# Mutating a nanobody against a DUF393 domain-containing protein

The target is a DUF393 domain-containing protein from Cyanophyceae.

Target sequence: MSYIVIYDGNCNLCVTLVQVLESIDKGELFEYIPMQDLEKLNQFGITAQDCEMGMILIDGNALECRWQGSDAAEEIGRLLPVGVINSLT

Starting nanobody, numbered sequentially like the target: EVQLLESGGGLVQPGGSLRLSCAASGRTSNISRQAWFRQAPGKERELVSEIDSDGNINYADSVKGRFTISRDNSKNTLYLQMNSLKPEDTAVYYCNAELGYGRPFYVYWGQGTLVTVSS

Predicted complex (target, then binder):
Amino acid sequence: MSYIVIYDGNCNLCVTLVQVLESIDKGELFEYIPMQDLEKLNQFGITAQDCEMGMILIDGNALECRWQGSDAAEEIGRLLPVGVINSLT
Amino acid sequence: EVQLLESGGGLVQPGGSLRLSCAASGRTSNISRQAWFRQAPGKERELVSEIDSDGNINYADSVKGRFTISRDNSKNTLYLQMNSLKPEDTAVYYCNAELGYGRPFYVYWGQGTLVTVSS
């Protein structure tokens, strides 16, 4: 099942990172939602204050379970294909 | 592991007042933020007000000056005082809480309480 990545659509670095992630994932694991999409944020119970601490990752199979900032980046790295990670070790 | 139970909804005439309560039970020691959302029939859910653990408060523009969020930490209860109610305030009101400081953190919803403002 997919995960949801909430990112800052007005941040050029953030958009670039999402584009890189999308090219690696090819839309198989992650759905990407800009934090400017207030309707979606409200549905997930994400507030403007929540977004101040960085990117948010949501588990699509357990919507209450989330990661933010560097924790989200670490979890994304754990979710990427094992073959890619193992080839680096 | 946290349950949120809203109460205080009902039918009220325009200009009236209601006070909503949200009692939190379970593992409540790590609540980092609490909020009220609402969803009117046929509309998208929207944020009404939020309060964080430092006491910073935000309100939606549509409720500023009429609604007041507060909490009683000794009772683990969040409140929303709603004054000068308008028909546009008719909605199901949801309590929302964010818990945790580590990896991951968690967000919980209450069941909702219906507020109807009608003449």

All structures and binding effects described here come from computer prediction, not laboratory measurement.

## Trial 1: R33K/F105G/V107N

In the binder's CDR1, Arg33 forms a salt bridge with target Asp50. In CDR3, Phe105 packs against target Arg66, Trp67 and Gln68, while the backbones of Phe105 and Val107 hydrogen-bond to target Arg66 and Glu64, respectively. R33K/F105G/V107N renders the binder far less potent in the prediction.

No reliable bound structure emerges. Losing the ring and loosening the backbone at 105 could be responsible, but the three mutations are not separated.

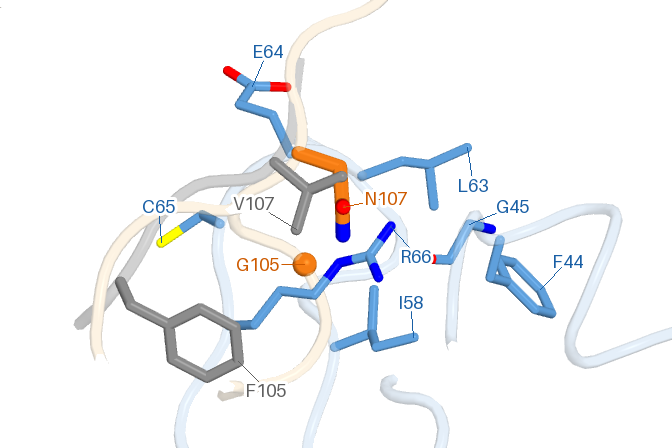
F105G/V107N overlaid on the earlier pose near target Glu64 to Arg66, with old side chains gray, new ones orange and target residues blue. Only one of the repeated predictions is pictured each time, with dashes for its possible hydrogen bonds; the description keeps to bonds found in a majority of the models.

## Trial 2: G102R/V107L

Binder Gly102, in CDR3, only grazes target Asp71, and Val107 rests against target Arg66. The G102R/V107L variant's predicted affinity is lower than that of the starting design. Its placement is uncertain, so contacts cannot explain the loss.

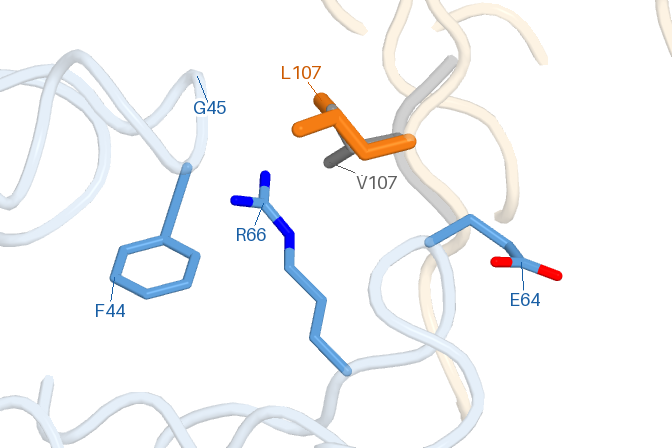
V107L near target Gly45, Glu64 and Arg66.

## Trial 3: V107L

Here only Val107, beside target Arg66, changes. If V107L were made, binding would probably be about the same.

The longer leucine keeps the backbone bond and reaches target Gly45, but binder Arg45 loses a backbone hydrogen bond to target Asn42. Such changes may cancel. This result points to G102R as the likelier problem in trial 2.

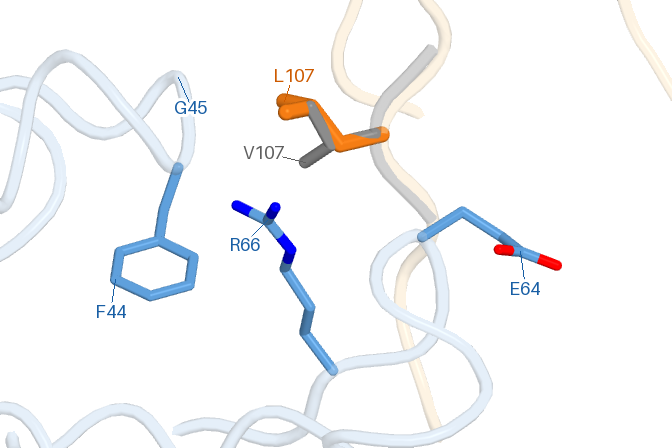
V107L with target Phe44, Gly45, Glu64 and Arg66.

## Trial 4: G102I/Y106H

Gly102 lies at the edge of the interface, whereas CDR3 Tyr106 packs against target Glu64 and Cys65. Introduced into the starting design, G102I/Y106H produces a large predicted loss in binding. The complex is not convincingly modelled, and either mutation could contribute.

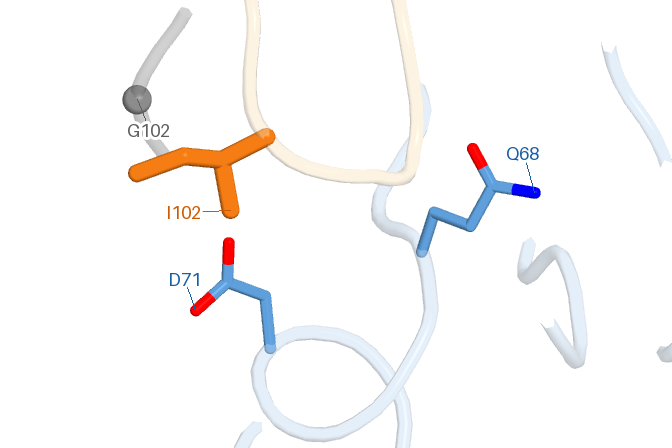
G102I overlaid on the earlier pose near target Gln68 and Asp71.

## Trial 5: G102Y

Gly102, with its marginal contact to target Asp71, is now replaced alone. G102Y is predicted to render the binder far less potent, again without a dependable pose.

Glycine can adopt backbone angles unfavorable to other residues, so it may matter here for the shape of CDR3.

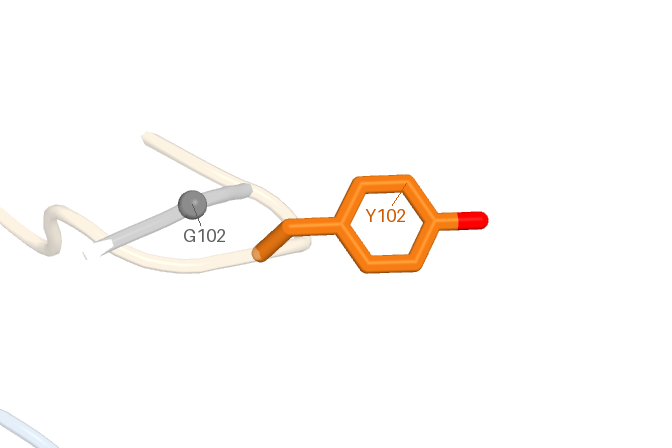
G102Y overlaid on the earlier pose, with no target residue close enough to draw.

## Trial 6: F105R/Y108F

Phe105 lies along the target strand from Arg66 to Gln68, and CDR3 Tyr108 touches target Glu64. The F105R/Y108F variant's computed affinity is much lower, and its binding position is unresolved.

Arginine in place of the ring could be repelled by target Arg66, although losing the Tyr108 hydroxyl may also matter.

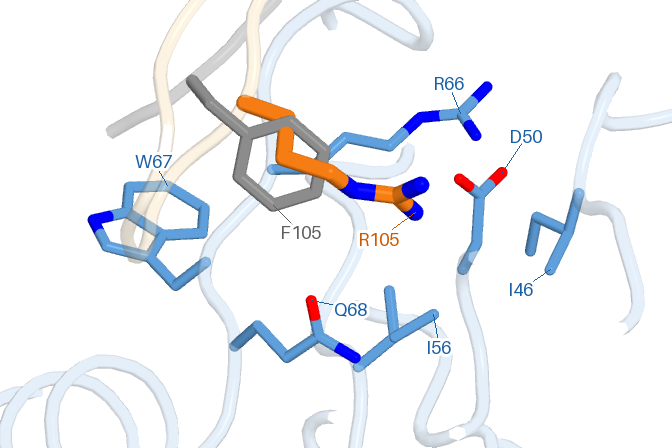
F105R overlaid on the earlier pose near target Arg66, Trp67 and Gln68.

## Trial 7: P104E/F105Y

CDR3 Pro104 packs against target Cys65, Arg66 and Trp67, next to the ring of Phe105. If P104E/F105Y were made, binding would probably be greatly improved. This becomes the best design so far.

Glu104 touches target Cys65 and Trp67, and Tyr105 preserves the ring and the backbone bond to target Arg66. Binder Arg103 trades its salt bridge with target Asp71 for one with Glu75. Removing proline's constraint may let the loop settle better, but neither mutation can be credited alone.

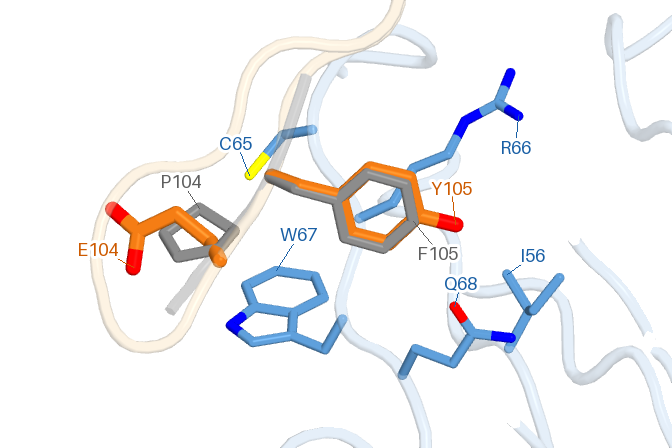
P104E/F105Y beside target Cys65 to Gln68.

## Trial 8: V107L

In the updated loop, Val107 still contacts target Glu64 and Arg66. Introduced into the best design so far, V107L produces a predicted loss in binding.

Leucine again reaches target Gly45, while binder Arg33 loses its packing on target Thr47. Similar shifts accompanied the neutral result in trial 3, so they do not explain the difference.

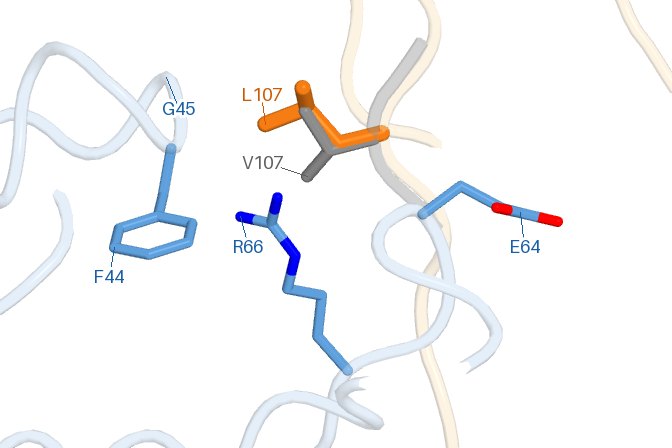
V107L beside target Gly45 and Arg66.

## Trial 9: N56W/Y108S

Asn56, in CDR2, brushes target Gln49, and Tyr108 packs against target Glu64. N56W/Y108S renders the binder less potent in the model.

Trp56 packs on target Gln49, but binder Glu50 stops doing so, and the short Ser108 makes no lasting contact. The new packing apparently fails to repay these losses.

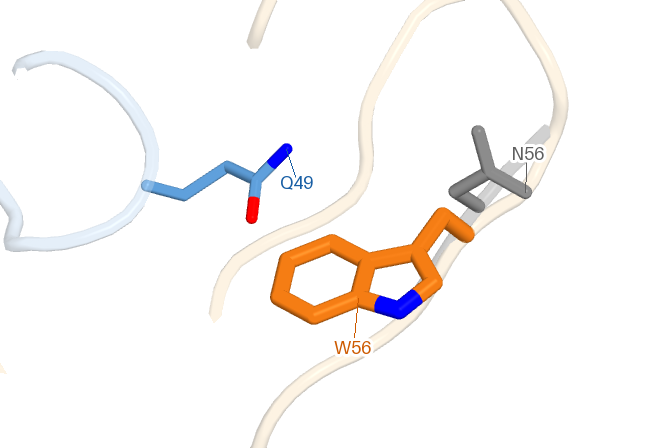
N56W beside target Gln49.

## Trial 10: R33K

Besides pairing with target Asp50, Arg33 touches target Thr47 and hydrogen-bonds to the backbone of target Gly45. Seemingly, the R33K variant's predicted affinity matches that of the best design so far, and the mutation is not kept.

Lysine retains only the salt bridge, suggesting that charge is this position's main contribution.

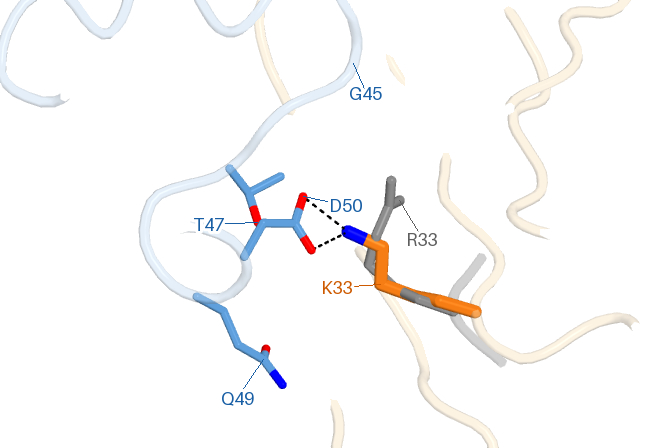
R33K among target Gly45, Thr47, Gln49 and Asp50.

## Trial 11: R33K/D52P/V107L

Arg33 pairs with target Asp50, CDR2 Asp52 packs on target Gln49, and Val107 contacts target Arg66. If R33K/D52P/V107L were made, binding would probably be improved. All three mutations are carried forward.

Lys33 keeps the salt bridge, Pro52 makes little contact, and Leu107 reaches target Gly45. Since neither R33K nor V107L helps alone, the gain presumably comes from D52P or the combination. Proline may stiffen CDR2, and it removes a negative charge near an acidic part of the target.

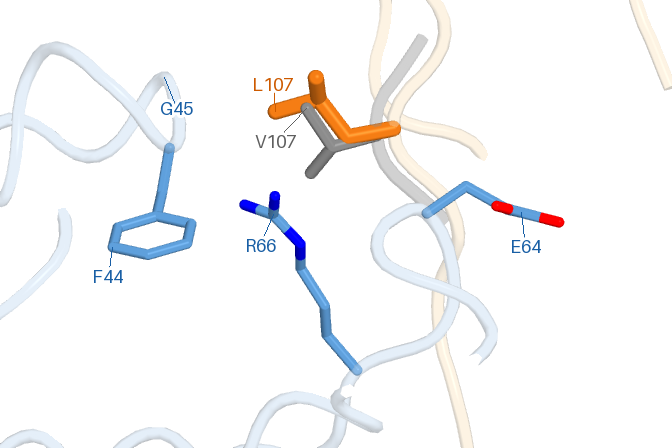
V107L near target Phe44, Gly45, Glu64 and Arg66.

## Trial 12: K33N/N96L/Y106I

Lys33 pairs with target Asp50, CDR3 Asn96 skims target Gly45, and Tyr106 covers target Glu64 and Cys65. Introduced into the best design so far, K33N/N96L/Y106I produces a large computed loss in binding.

No trustworthy complex results. Removing both a positive charge and an aromatic ring is a plausible cause.

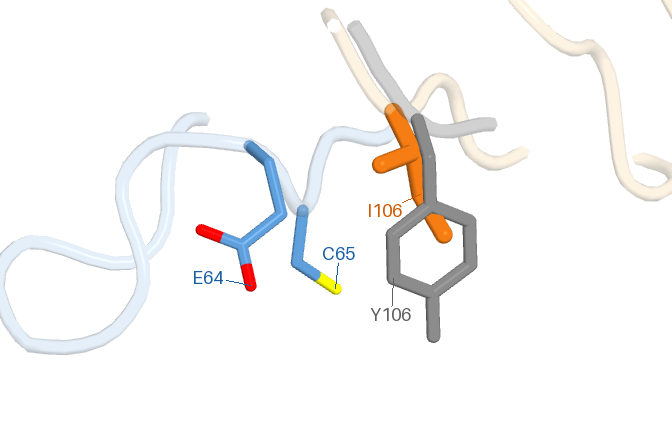
Y106I overlaid on the earlier pose near target Glu64 and Cys65.

## Trial 13: G102P/R103P/Y106W

Gly102 precedes Arg103, which forms a salt bridge with target Glu75, while Tyr106 contacts target Glu64 and Cys65. G102P/R103P/Y106W is expected to render the binder far less potent.

The pose is uncertain. Consecutive prolines remove the salt-bridging side chain and may distort the loop, obscuring any effect of tryptophan.

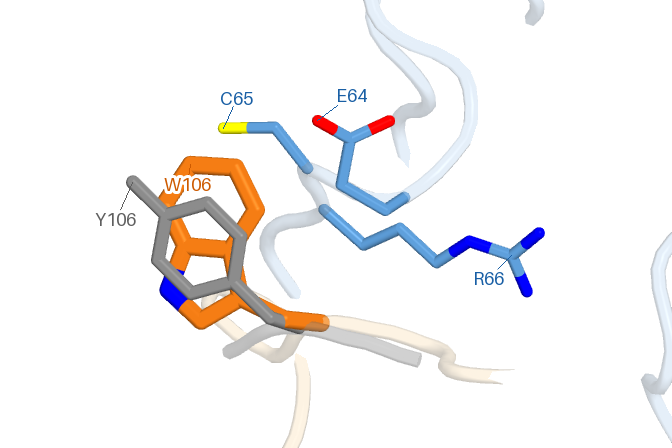
Y106W overlaid on the earlier pose near target Glu64 to Arg66.

## Trial 14: E98R

Glu98, in CDR3, sits near the similarly charged target Asp50. The E98R variant's predicted affinity is higher, making it the best design so far.

Arg98 hydrogen-bonds to target Gln68, and binder Lys33 gains a hydrogen bond to target Thr47 and packing against Asp50. Reversing the charge probably relieves repulsion while the long side chain reaches a new partner.

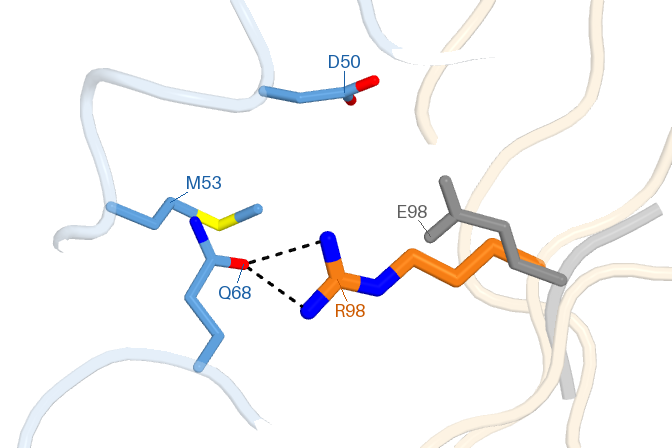
E98R near target Asp50, Met53 and Gln68.

## Trial 15: E50Q/N96D/G102Y

CDR2 Glu50 hydrogen-bonds to target Thr47 and Gln49, despite lying near target Asp50. Asn96 and Gly102 make only glancing contacts. If E50Q/N96D/G102Y were made, binding would probably be severely compromised.

There is no credible pose. G102Y alone has a similar effect in trial 5, so little can be learned about its companions.

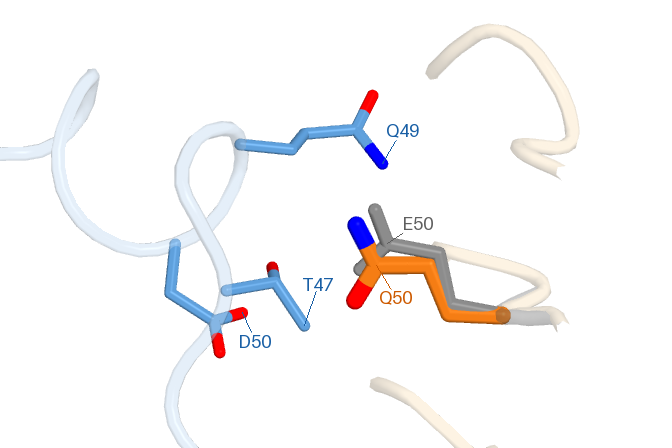
E50Q overlaid on the earlier pose near target Thr47, Gln49 and Asp50.

## Trial 16: R98Q/E104P/L107V

Arg98 bonds to target Gln68, Glu104 packs on target Trp67, and Leu107 touches target Gly45 and Arg66. Introduced into the best design so far, R98Q/E104P/L107V produces a predicted loss in binding.

Gln98 lacks the bond to target Gln68, Val107 no longer reaches target Gly45, and binder Lys33 loses its recently gained contacts. Pro104 adds packing on target Cys65, apparently too little to compensate.

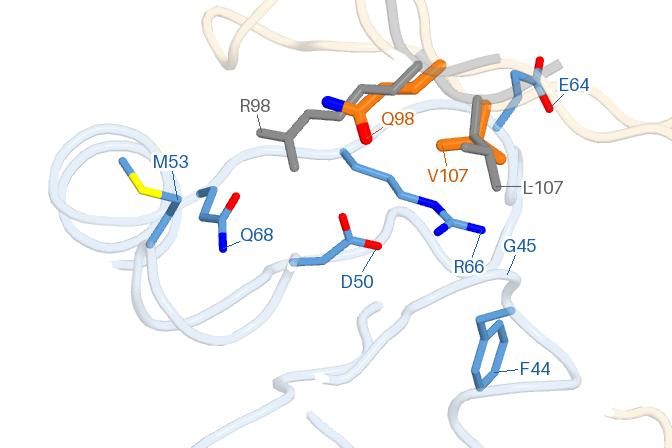
R98Q/L107V near target Gly45, Asp50, Arg66 and Gln68.

## Trial 17: E50N/Y106H

Glu50 bonds to target Thr47 and Gln49, and Tyr106 packs on target Glu64 and Cys65. E50N/Y106H renders the binder less potent in the prediction.

His106 preserves both contacts, but the shorter Asn50 keeps only the bond to target Gln49. Losing target Thr47 may outweigh the relief of charge repulsion, though histidine could share responsibility.

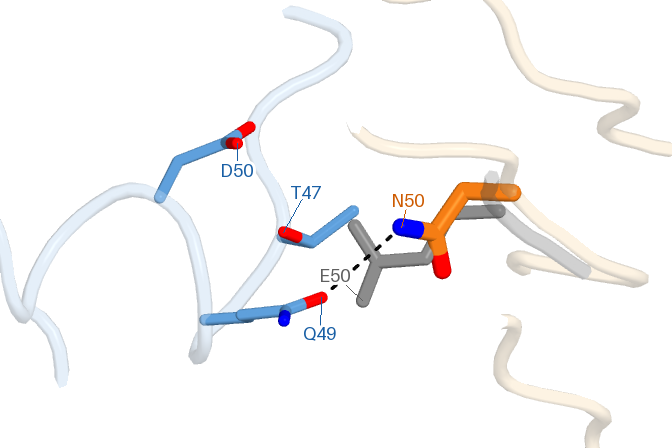
E50N beside target Thr47, Gln49 and Asp50.

## What the predictions favor

The best design overall comes from trial 14 and carries R33K/D52P/E98R/P104E/F105Y/V107L. Its interface is confidently modelled, and its predicted binding is far better than at the start.

Final sequence: EVQLLESGGGLVQPGGSLRLSCAASGRTSNISKQAWFRQAPGKERELVSEIPSDGNINYADSVKGRFTISRDNSKNTLYLQMNSLKPEDTAVYYCNARLGYGREYYLYWGQGTLVTVSS

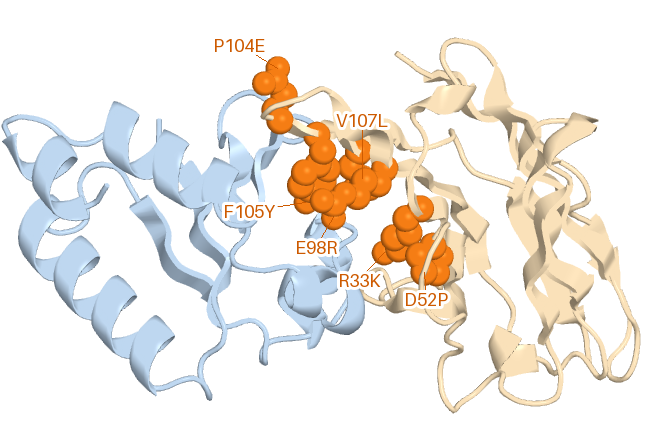
The final complex, with the target pale blue, the binder pale orange and the mutated side chains as orange spheres.

The predictions favor a CDR3 that runs along target Glu64 to Gln68, held by backbone hydrogen bonds from binder positions 105 and 107. They favor aromatic rings at 105 and 106 and valine or leucine at 107, depending on context. Glu104 with Tyr105, and Pro52 with Lys33 and Leu107, are supported only as combinations.

The target's acidic patches suit positive side chains: lysine or arginine at binder position 33 for target Asp50, arginine at 98 nearby, and arginine at 103 for target Glu74 and Glu75. Binder Glu50 is an acid worth keeping, apparently for its bonds to target Thr47 and Gln49. Framework Phe37, Leu47 and Trp109 pack against the target between Asn42 and Thr47, though none is tested by mutation.

The predictions argue against an acid at binder position 98, removing the ring at 105, and replacing Gly102, which makes almost no contact yet is changed only in variants that fare worse.